# Side-chain swaps in a minibinder for a response regulatory domain-containing protein

The target was a response regulatory domain-containing protein from unclassified Nitrososphaerota.

Target sequence: MSTHLRILIAEDEDKIAESYRIVLKSSGHEVKITKDGQSCVDAYMEELKRIRQERKPANYSKDQQVYTPFDVVLMDYRMPVMDGMEAARRILTAVPGQRIVFASAYLKETLLDSLRHLNRIIELISKPFSLDQLVAVVEDEHLYNQLQKLNVDC

Starting binder: MKENEKYKILIKLVKRLFKNPRENGGDKEEIKKEFLSIVLSIYKEAKKDVDEKVRKEFRELIKEIKSV

In silico complex, binder last:
């Protein structure tokens, strides 16, 4: 069963970012890489503007509840310039239904900060993780679908 | 109840997170300590705001982590 996802990645280490690109592209996905939180937000907002100018008929699709410029945004939790929490806040302010996954070695901090400061449950991948785990999490939308129902009721 | 649904989803997320580092060969005792700390902190905040079914799910998760 083949899926095609558009994935935005914020990862500041070039070799790590390239390994993510290779494995996700080999799994049939489109990948865009950015190196910090600000670049991630900029790329996100650029794509959002482009989609809105093209008048994408996302609102007319019964299979999509949220029209997002990327199917998932994978963010390193700690990044230079702007950390992942602030980047997520800006993205979620613009598009509340955007699927975001944090990659973090600081699970307690990341999870509690998401609850307290974003008022949301954000998906996480615990560092270190295998590339197979990355693909599995990205392709599994079950938790995201449940989170969408919760966020709508907010 | 929104709090019940919020914490049920959070329990599912924590369970998934608990499996990932264990599968990558991480130090089992450090992973256990970290996840107990996470779950106990969350349960302390959630305990009065959720029903007994959710409280039971928290207690079962704590037992699961301790048994590793």
């Amino acid at each position: 069963m083949s899926t095609h996802l558009r994935i935005l990645i914020a990862e500041d280490e070039d070799k790590i970012a390239e390994s993510y690109r290779i494995v996700l592209k080999s799994s049939g996905h489109e990948v865009k890489i950015t190196k910090d939180g600000q670049s991630c937000v900029d790329a996100y907002m650029e794509e959002l503007k482009r989609i809105r100018q093209e008048r994408k008929p996302a609102n007319y699709s019964k299979d999509q509840q949220v029209y997002t410029p990327f199917d998932v945004v994978l963010m390193d939790y700690r990044m230079p310039v702007m950390d992942g929490m602030e980047a997520a806040r800006r993205i979620l302010t613009a598009v509340p239904g955007q699927r975001i996954v944090f990659a973090s070695a600081y699970l307690k901090e990341t999870l509690l900060d998401s609850l307290r400061h974003l008022n949301r449950i954000i998906e996480l991948i615990s560092k270190p993780f295998s590339l197979d785990q990355l693909v599995a999490v990205v392709e599994d939308e079950h938790l995201y679908n449940q989170l969408q129902k919760l966020n709508v009721d907010c | 109840m929104k709090e019940n649904e919020k914490y049920k989803i959070l329990i599912k997320l924590v369970k998934r997170l608990f499996k990932n580092p264990r599968e990558n060969g991480g130090d089992k005792e450090e992973i256990k300590k970290e996840f107990l700390s996470i779950v106990l902190s969350i349960y302390k905040e959630a305990k009065k705001d959720v029903d007994e079914k959710v409280r039971k799910e928290f207690r079962e998760l704590i037992k699961e982590i301790k048994s590793v």

Every structure and binding outcome here was predicted by computation, and none was measured.

## Lysine 2 to arginine, isoleucine 38 to alanine

Relative to the starting parent sequence, these swaps gave a roughly equivalent predicted binder. On the binder's first helix, Arg2 replaced glancing contacts with a salt bridge to target Asp153 and a hydrogen bond to target Leu150's backbone. On the second helix, Ala38 lay against target Leu107 and Lys108, as isoleucine had. Neither swap was kept.

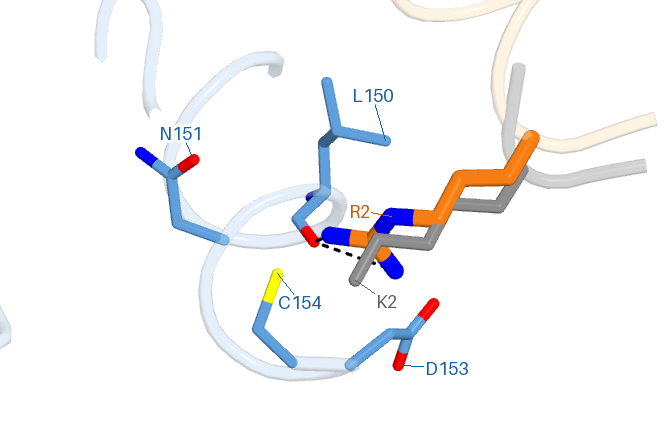
Lysine 2 (gray) to arginine (orange), with target Leu150, Asp153 and Cys154 in blue. Only one of the repeated predictions is pictured each time, with dashes for its possible hydrogen bonds; some don't hold up in repeat predictions, and the text doesn't count them.

## Lysine 28 to aspartate, serine 41 to glutamate

This mutant's modelled engagement remained about steady, so the parent sequence stayed. Binder Ser41 had hydrogen-bonded to target Lys108; glutamate formed salt bridges with target Lys108 and Arg116, perhaps only repaying the cost of shedding water. Binder loop position 28 made no lasting contact either way.

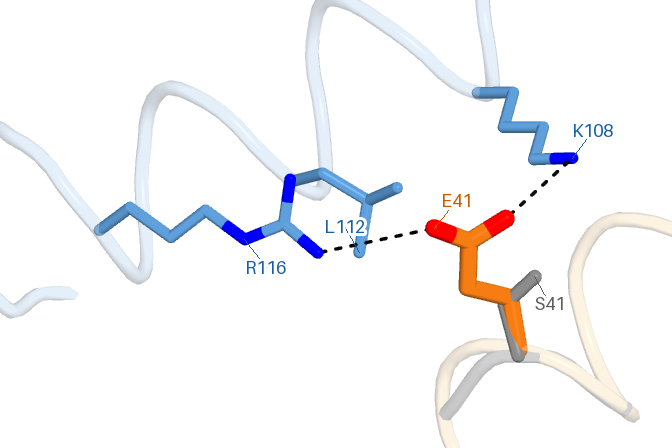
Serine 41 to glutamate, with target Lys108, Leu112 and Arg116.

## Leucine 17 to isoleucine, asparagine 24 to isoleucine

By the model's reckoning, this mutant was expected to bind far more weakly, and it was dropped. Binder Leu17 had rested on target Leu124, while Asn24 grazed target Pro128. No reliable complex emerged. Isoleucine branches close to the backbone, which may have strained the first helix at either site.

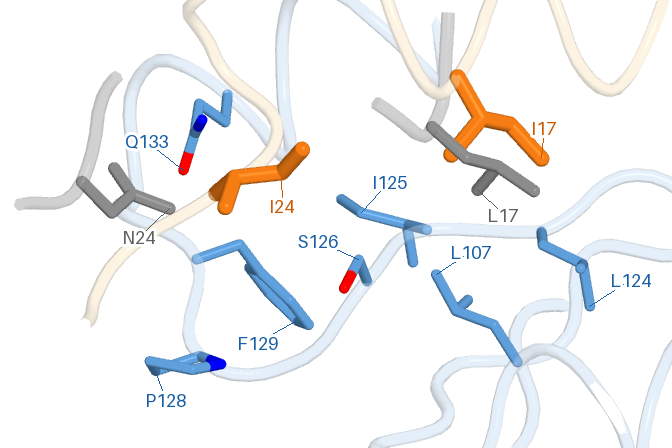
Leucine 17 and asparagine 24 to isoleucine, with target Leu124 and Pro128.

## Valine 14 to isoleucine, isoleucine 38 to alanine

These swaps seemed inconsequential for predicted binding and were not retained. The longer Ile14 settled against target Leu111, which valine had only brushed, and Ala38 again preserved the contacts with target Leu107 and Lys108. Extra hydrophobic contact brought no evident net benefit.

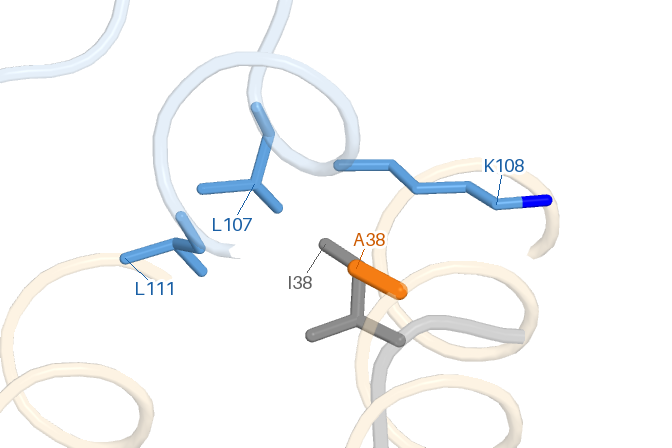
Isoleucine 38 to alanine, with target Leu107, Lys108 and Leu111.

## Leucine 10 to methionine, leucine 17 to phenylalanine

In simulations, this mutant was predicted to bind far less favorably, and it was set aside. Binder Leu10 had nestled against target Leu115 and Ile121, and Leu17 against target Leu124. Both replacements were hydrophobic, yet the binder could not be placed reliably, suggesting that shape mattered at one or both sites.

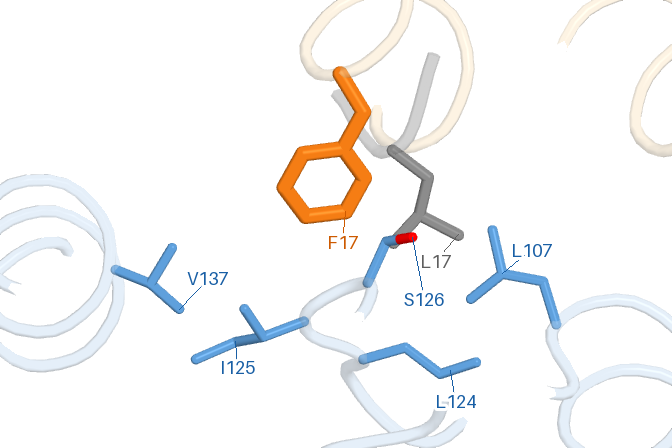
Leucine 17 to phenylalanine, overlaid on the parent's pose, with target Leu107, Leu124 and Val137.

## Proline 21 to tyrosine, asparagine 24 to threonine, isoleucine 38 to alanine

The predicted consequence for complex formation was a gain. Binder Tyr21 lay against target Pro128, whereas proline had made no steady contact, and removing proline may also have steadied the helix. Thr24 still only grazed target Pro128, Ala38 held its contacts, and binder Ile42 gained target Leu112. No swap could take sole credit, and all three entered the parent sequence.

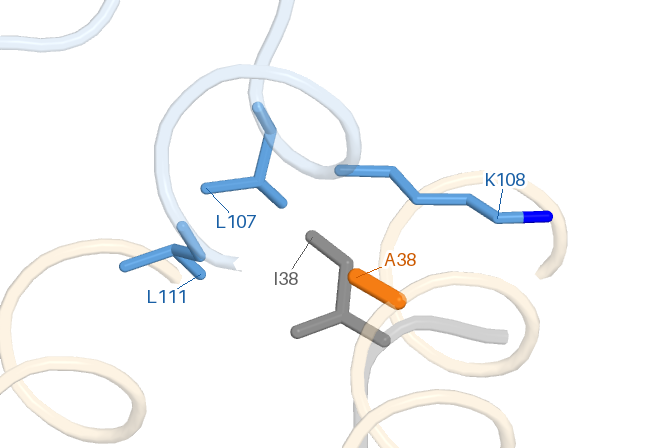
Isoleucine 38 to alanine, beside target Leu107, Lys108 and Leu111.

## Valine 14 to serine, leucine 17 to tyrosine, asparagine 20 to serine

Relative to the new parent sequence, these swaps made a far poorer predicted binder and were discarded. Binder Val14 and Asn20 had only skimmed target Leu111 and Gln133, respectively. No credible complex formed, possibly because Tyr17 crowded target Leu124 or the serines weakened the helix.

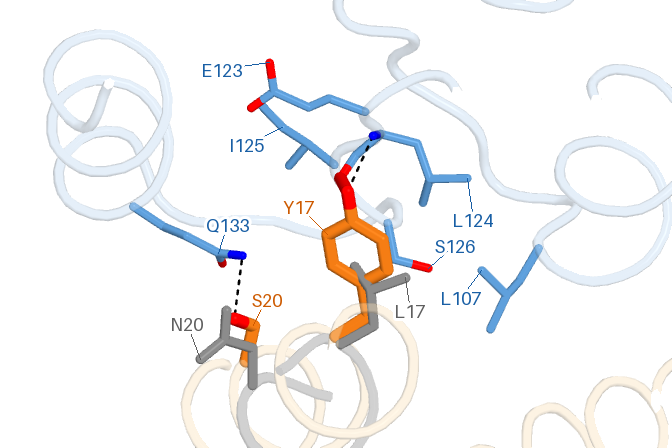
Leucine 17 to tyrosine and asparagine 20 to serine, with target Leu124 and Gln133.

## Threonine 24 to methionine, alanine 38 to arginine

Modelled engagement faded sharply, and the parent sequence stood. Binder Thr24 had scarcely reached target Pro128, but Ala38 had sat directly against target Leu107 and Lys108. A long, positive arginine might have crowded that spot and repelled the lysine, though no dependable structure confirmed this.

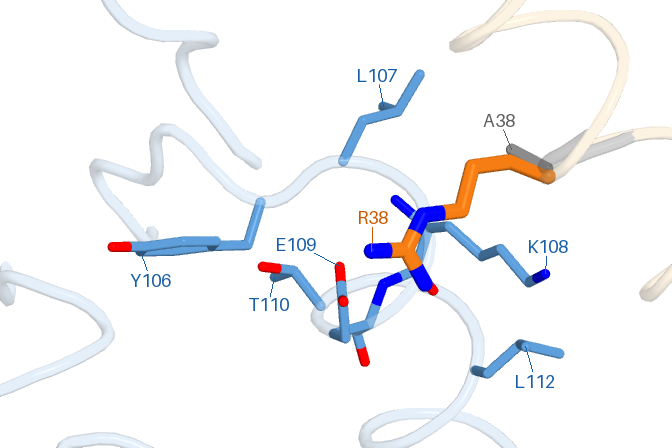
Alanine 38 to arginine, overlaid on the parent's pose, with target Leu107 and Lys108.

## Leucine 10 to lysine, serine 41 to glutamate

This pair appeared unfavorable to predicted binding and was not kept. The binder shifted: Lys10 touched target Leu115 and hydrogen-bonded to its backbone, but lost leucine's contact with target Ile121. Glu41 again paired with target Lys108 and Arg116. Since glutamate had been tolerated earlier, a charge at hydrophobic position 10 was the likelier cause.

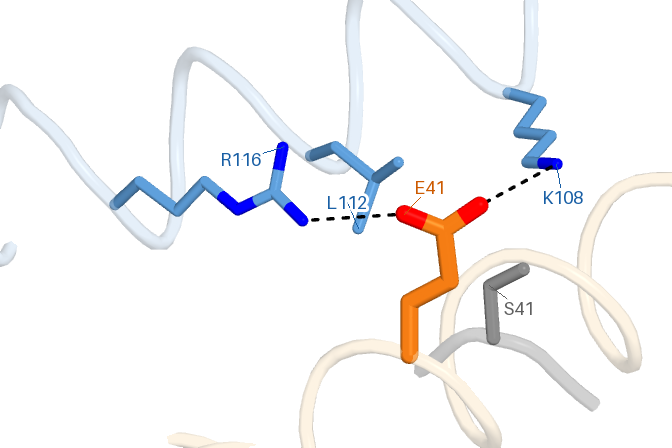
Serine 41 to glutamate, beside target Lys108, Leu112 and Arg116.

## Threonine 24 to leucine, isoleucine 31 to glutamine

This mutant was predicted to bind more favorably and became the parent sequence. Where threonine had grazed target Pro128, Leu24 fitted against target Pro128, Phe129 and Gln133. Binder position 31 made no steady contact before or after, so leucine's longer nonpolar reach was the more plausible explanation.

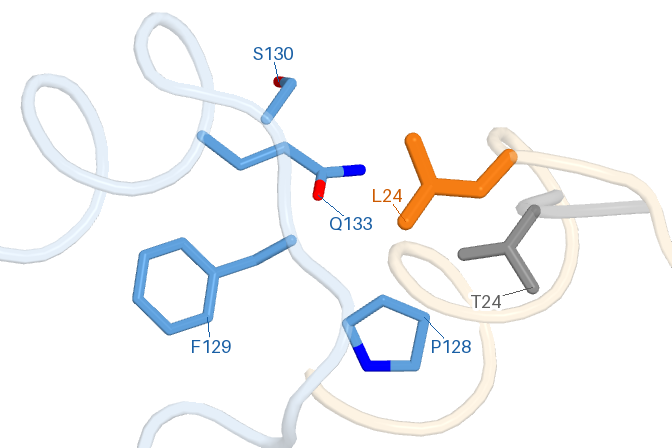
Threonine 24 to leucine, with target Pro128, Phe129 and Gln133.

## Lysine 2 to arginine, glutamate 5 to lysine, isoleucine 9 to leucine

These swaps yielded an essentially equivalent predicted binder and were left behind. Binder Leu9 added target Leu143 and Leu150 to isoleucine's contacts, but Arg2 lost a hydrogen bond to target Leu150's backbone, and position 5 remained marginal. Small gains and losses may have cancelled.

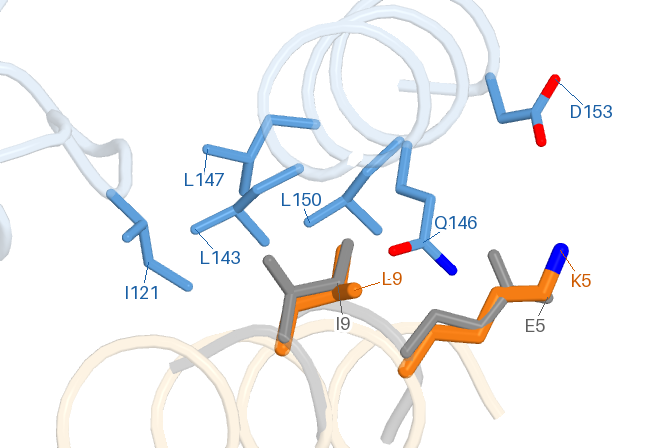
Isoleucine 9 to leucine and glutamate 5 to lysine, with target Leu143, Leu150 and Asp153.

## Glutamate 5 to lysine, isoleucine 42 to phenylalanine

Predicted engagement fell steeply, and the mutant was rejected. Binder Lys5 gained a salt bridge to target Asp153, and Phe42 met target Leu111 and Leu112, as isoleucine had. However, binder Lys12, Leu13 and Glu34 lost packing contacts. With Lys5 tolerated in the previous mutant, the bulky ring was the likelier disturbance.

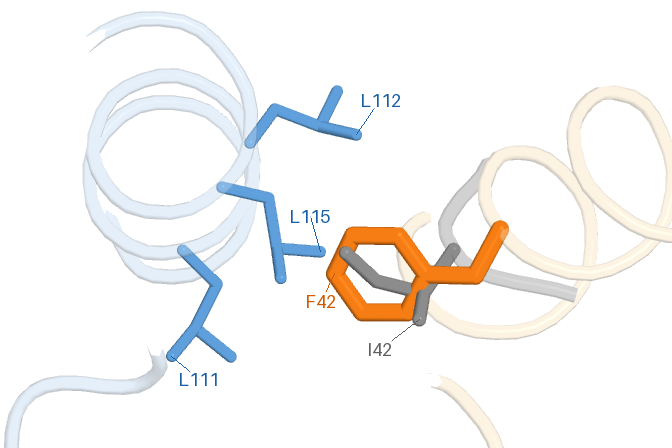
Isoleucine 42 to phenylalanine, with target Leu111, Leu112 and Leu115.

## Serine 41 to glycine, isoleucine 42 to lysine

The model predicted this mutant to be a far weaker binder, and it too was dropped. Binder Ser41 had leaned on target Lys108, and Ile42 on target Leu111 and Leu112. No trustworthy arrangement remained. Glycine could have loosened the helix, while lysine would have brought charge to a nonpolar patch.

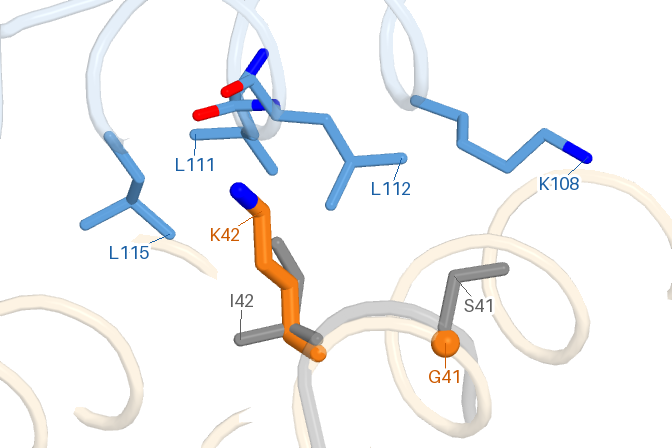
Serine 41 to glycine and isoleucine 42 to lysine, overlaid on the parent's pose, with target Lys108, Leu111 and Leu112.

## Lysine 28 to aspartate, glutamate 45 to leucine

These swaps seemed favorable to predicted binding, and both joined the parent sequence. Binder position 45 traded a salt bridge with target Arg116 for a faint touch on target Leu112, while Asp28 made no lasting contact. Elsewhere, binder Leu13 reached target Leu124, and Gln31 hydrogen-bonded to target Lys127's backbone. The swapped residues' own contacts did not explain the gain.

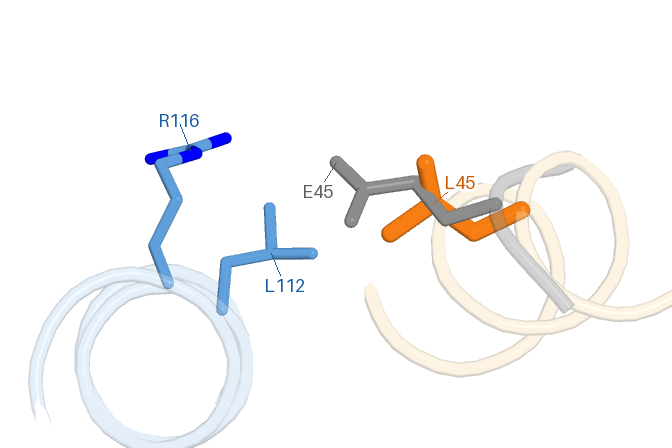
Glutamate 45 to leucine, with target Leu112 and Arg116.

## Leucine 10 to tryptophan, arginine 16 to aspartate, isoleucine 42 to leucine

In simulations, this mutant's computed binding was far less favorable, and it was discarded. Binder Arg16, although near positive target Arg99, had formed a salt bridge with target Glu123, which aspartate would likely repel. Trp10 might have crowded target Ile121, and Leu42 altered the fit against target Leu112. No reliable complex emerged, and the causes remained inseparable.

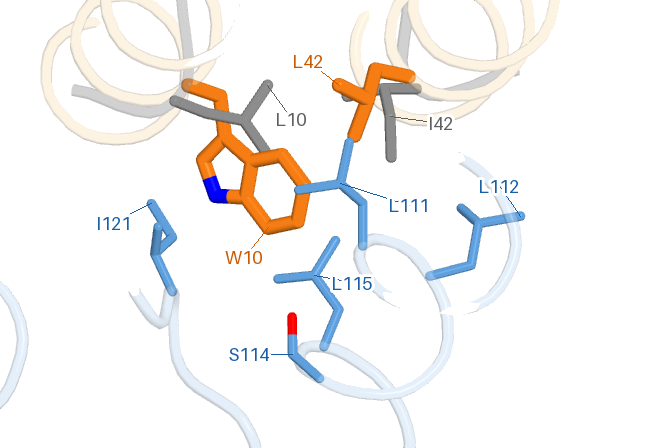
Leucine 10 to tryptophan and isoleucine 42 to leucine, with target Leu112, Leu115 and Ile121.

## Glutamate 5 to aspartate, glutamine 31 to asparagine, alanine 38 to leucine

Relative to the parent sequence, these swaps made a far poorer predicted binder and were not kept. The shorter Asn31 lost the hydrogen bond to target Lys127, Leu38 exchanged target Leu107 for Leu111, and Asp5 stayed peripheral. Binder Lys6 and Leu13 also lost contacts, suggesting a disturbance across both helices.

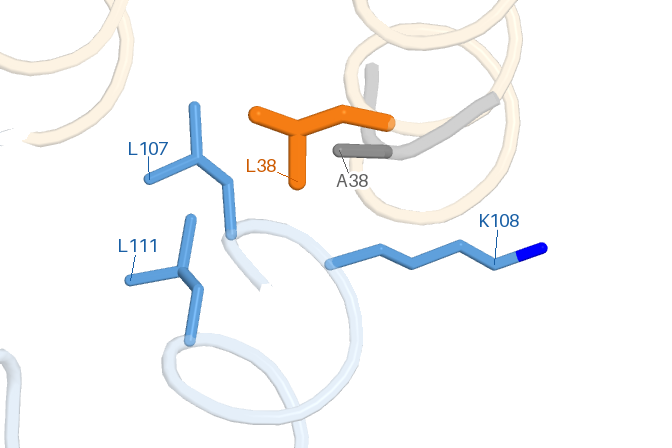
Alanine 38 to leucine, with target Leu107, Lys108 and Leu111.

## What the predictions favored

The best design overall was: MKENEKYKILIKLVKRLFKNYRELGGDDEEQKKEFLSAVLSIYKLAKKDVDEKVRKEFRELIKEIKSV

It carried Tyr21, Leu24, Asp28, Gln31, Ala38 and Leu45, and was predicted to bind far better than the start, through a confidently modelled interface.

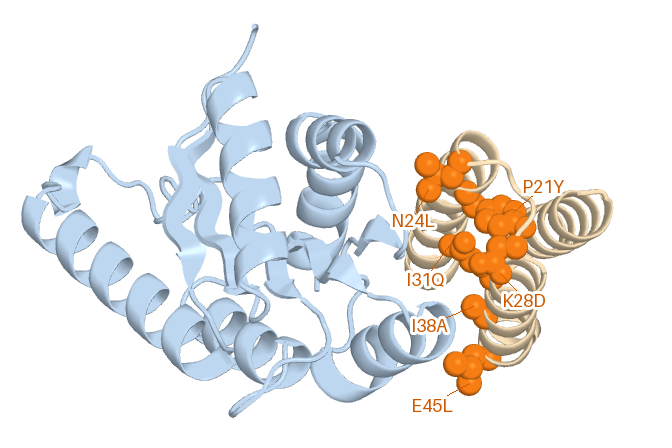
The whole final complex, with the target pale blue, the binder pale orange and changed side chains as orange spheres.

On the binder's first helix, the predictions favored aliphatic side chains at 9, 10, 13 and 17, facing target Leu147, Ile121, Leu143 and Leu124. Leucine at 24 extended this surface to target Pro128 and Phe129, and arginine at 16 paired with target Glu123. On the second helix, they favored glutamine at 31 to reach the target backbone, Glu34, Phe35 and a small Ala38 around target Leu107, and isoleucine at 42 against target Leu112.

They disfavored mutants that replaced binder Leu17, put charges or rings at 10 or 42, reversed the charge at 16, or placed arginine or leucine at 38, although each such swap came with others. Added salt bridges never accompanied a predicted gain, so this target appeared to prefer well-fitted nonpolar side chains over extra charge pairs.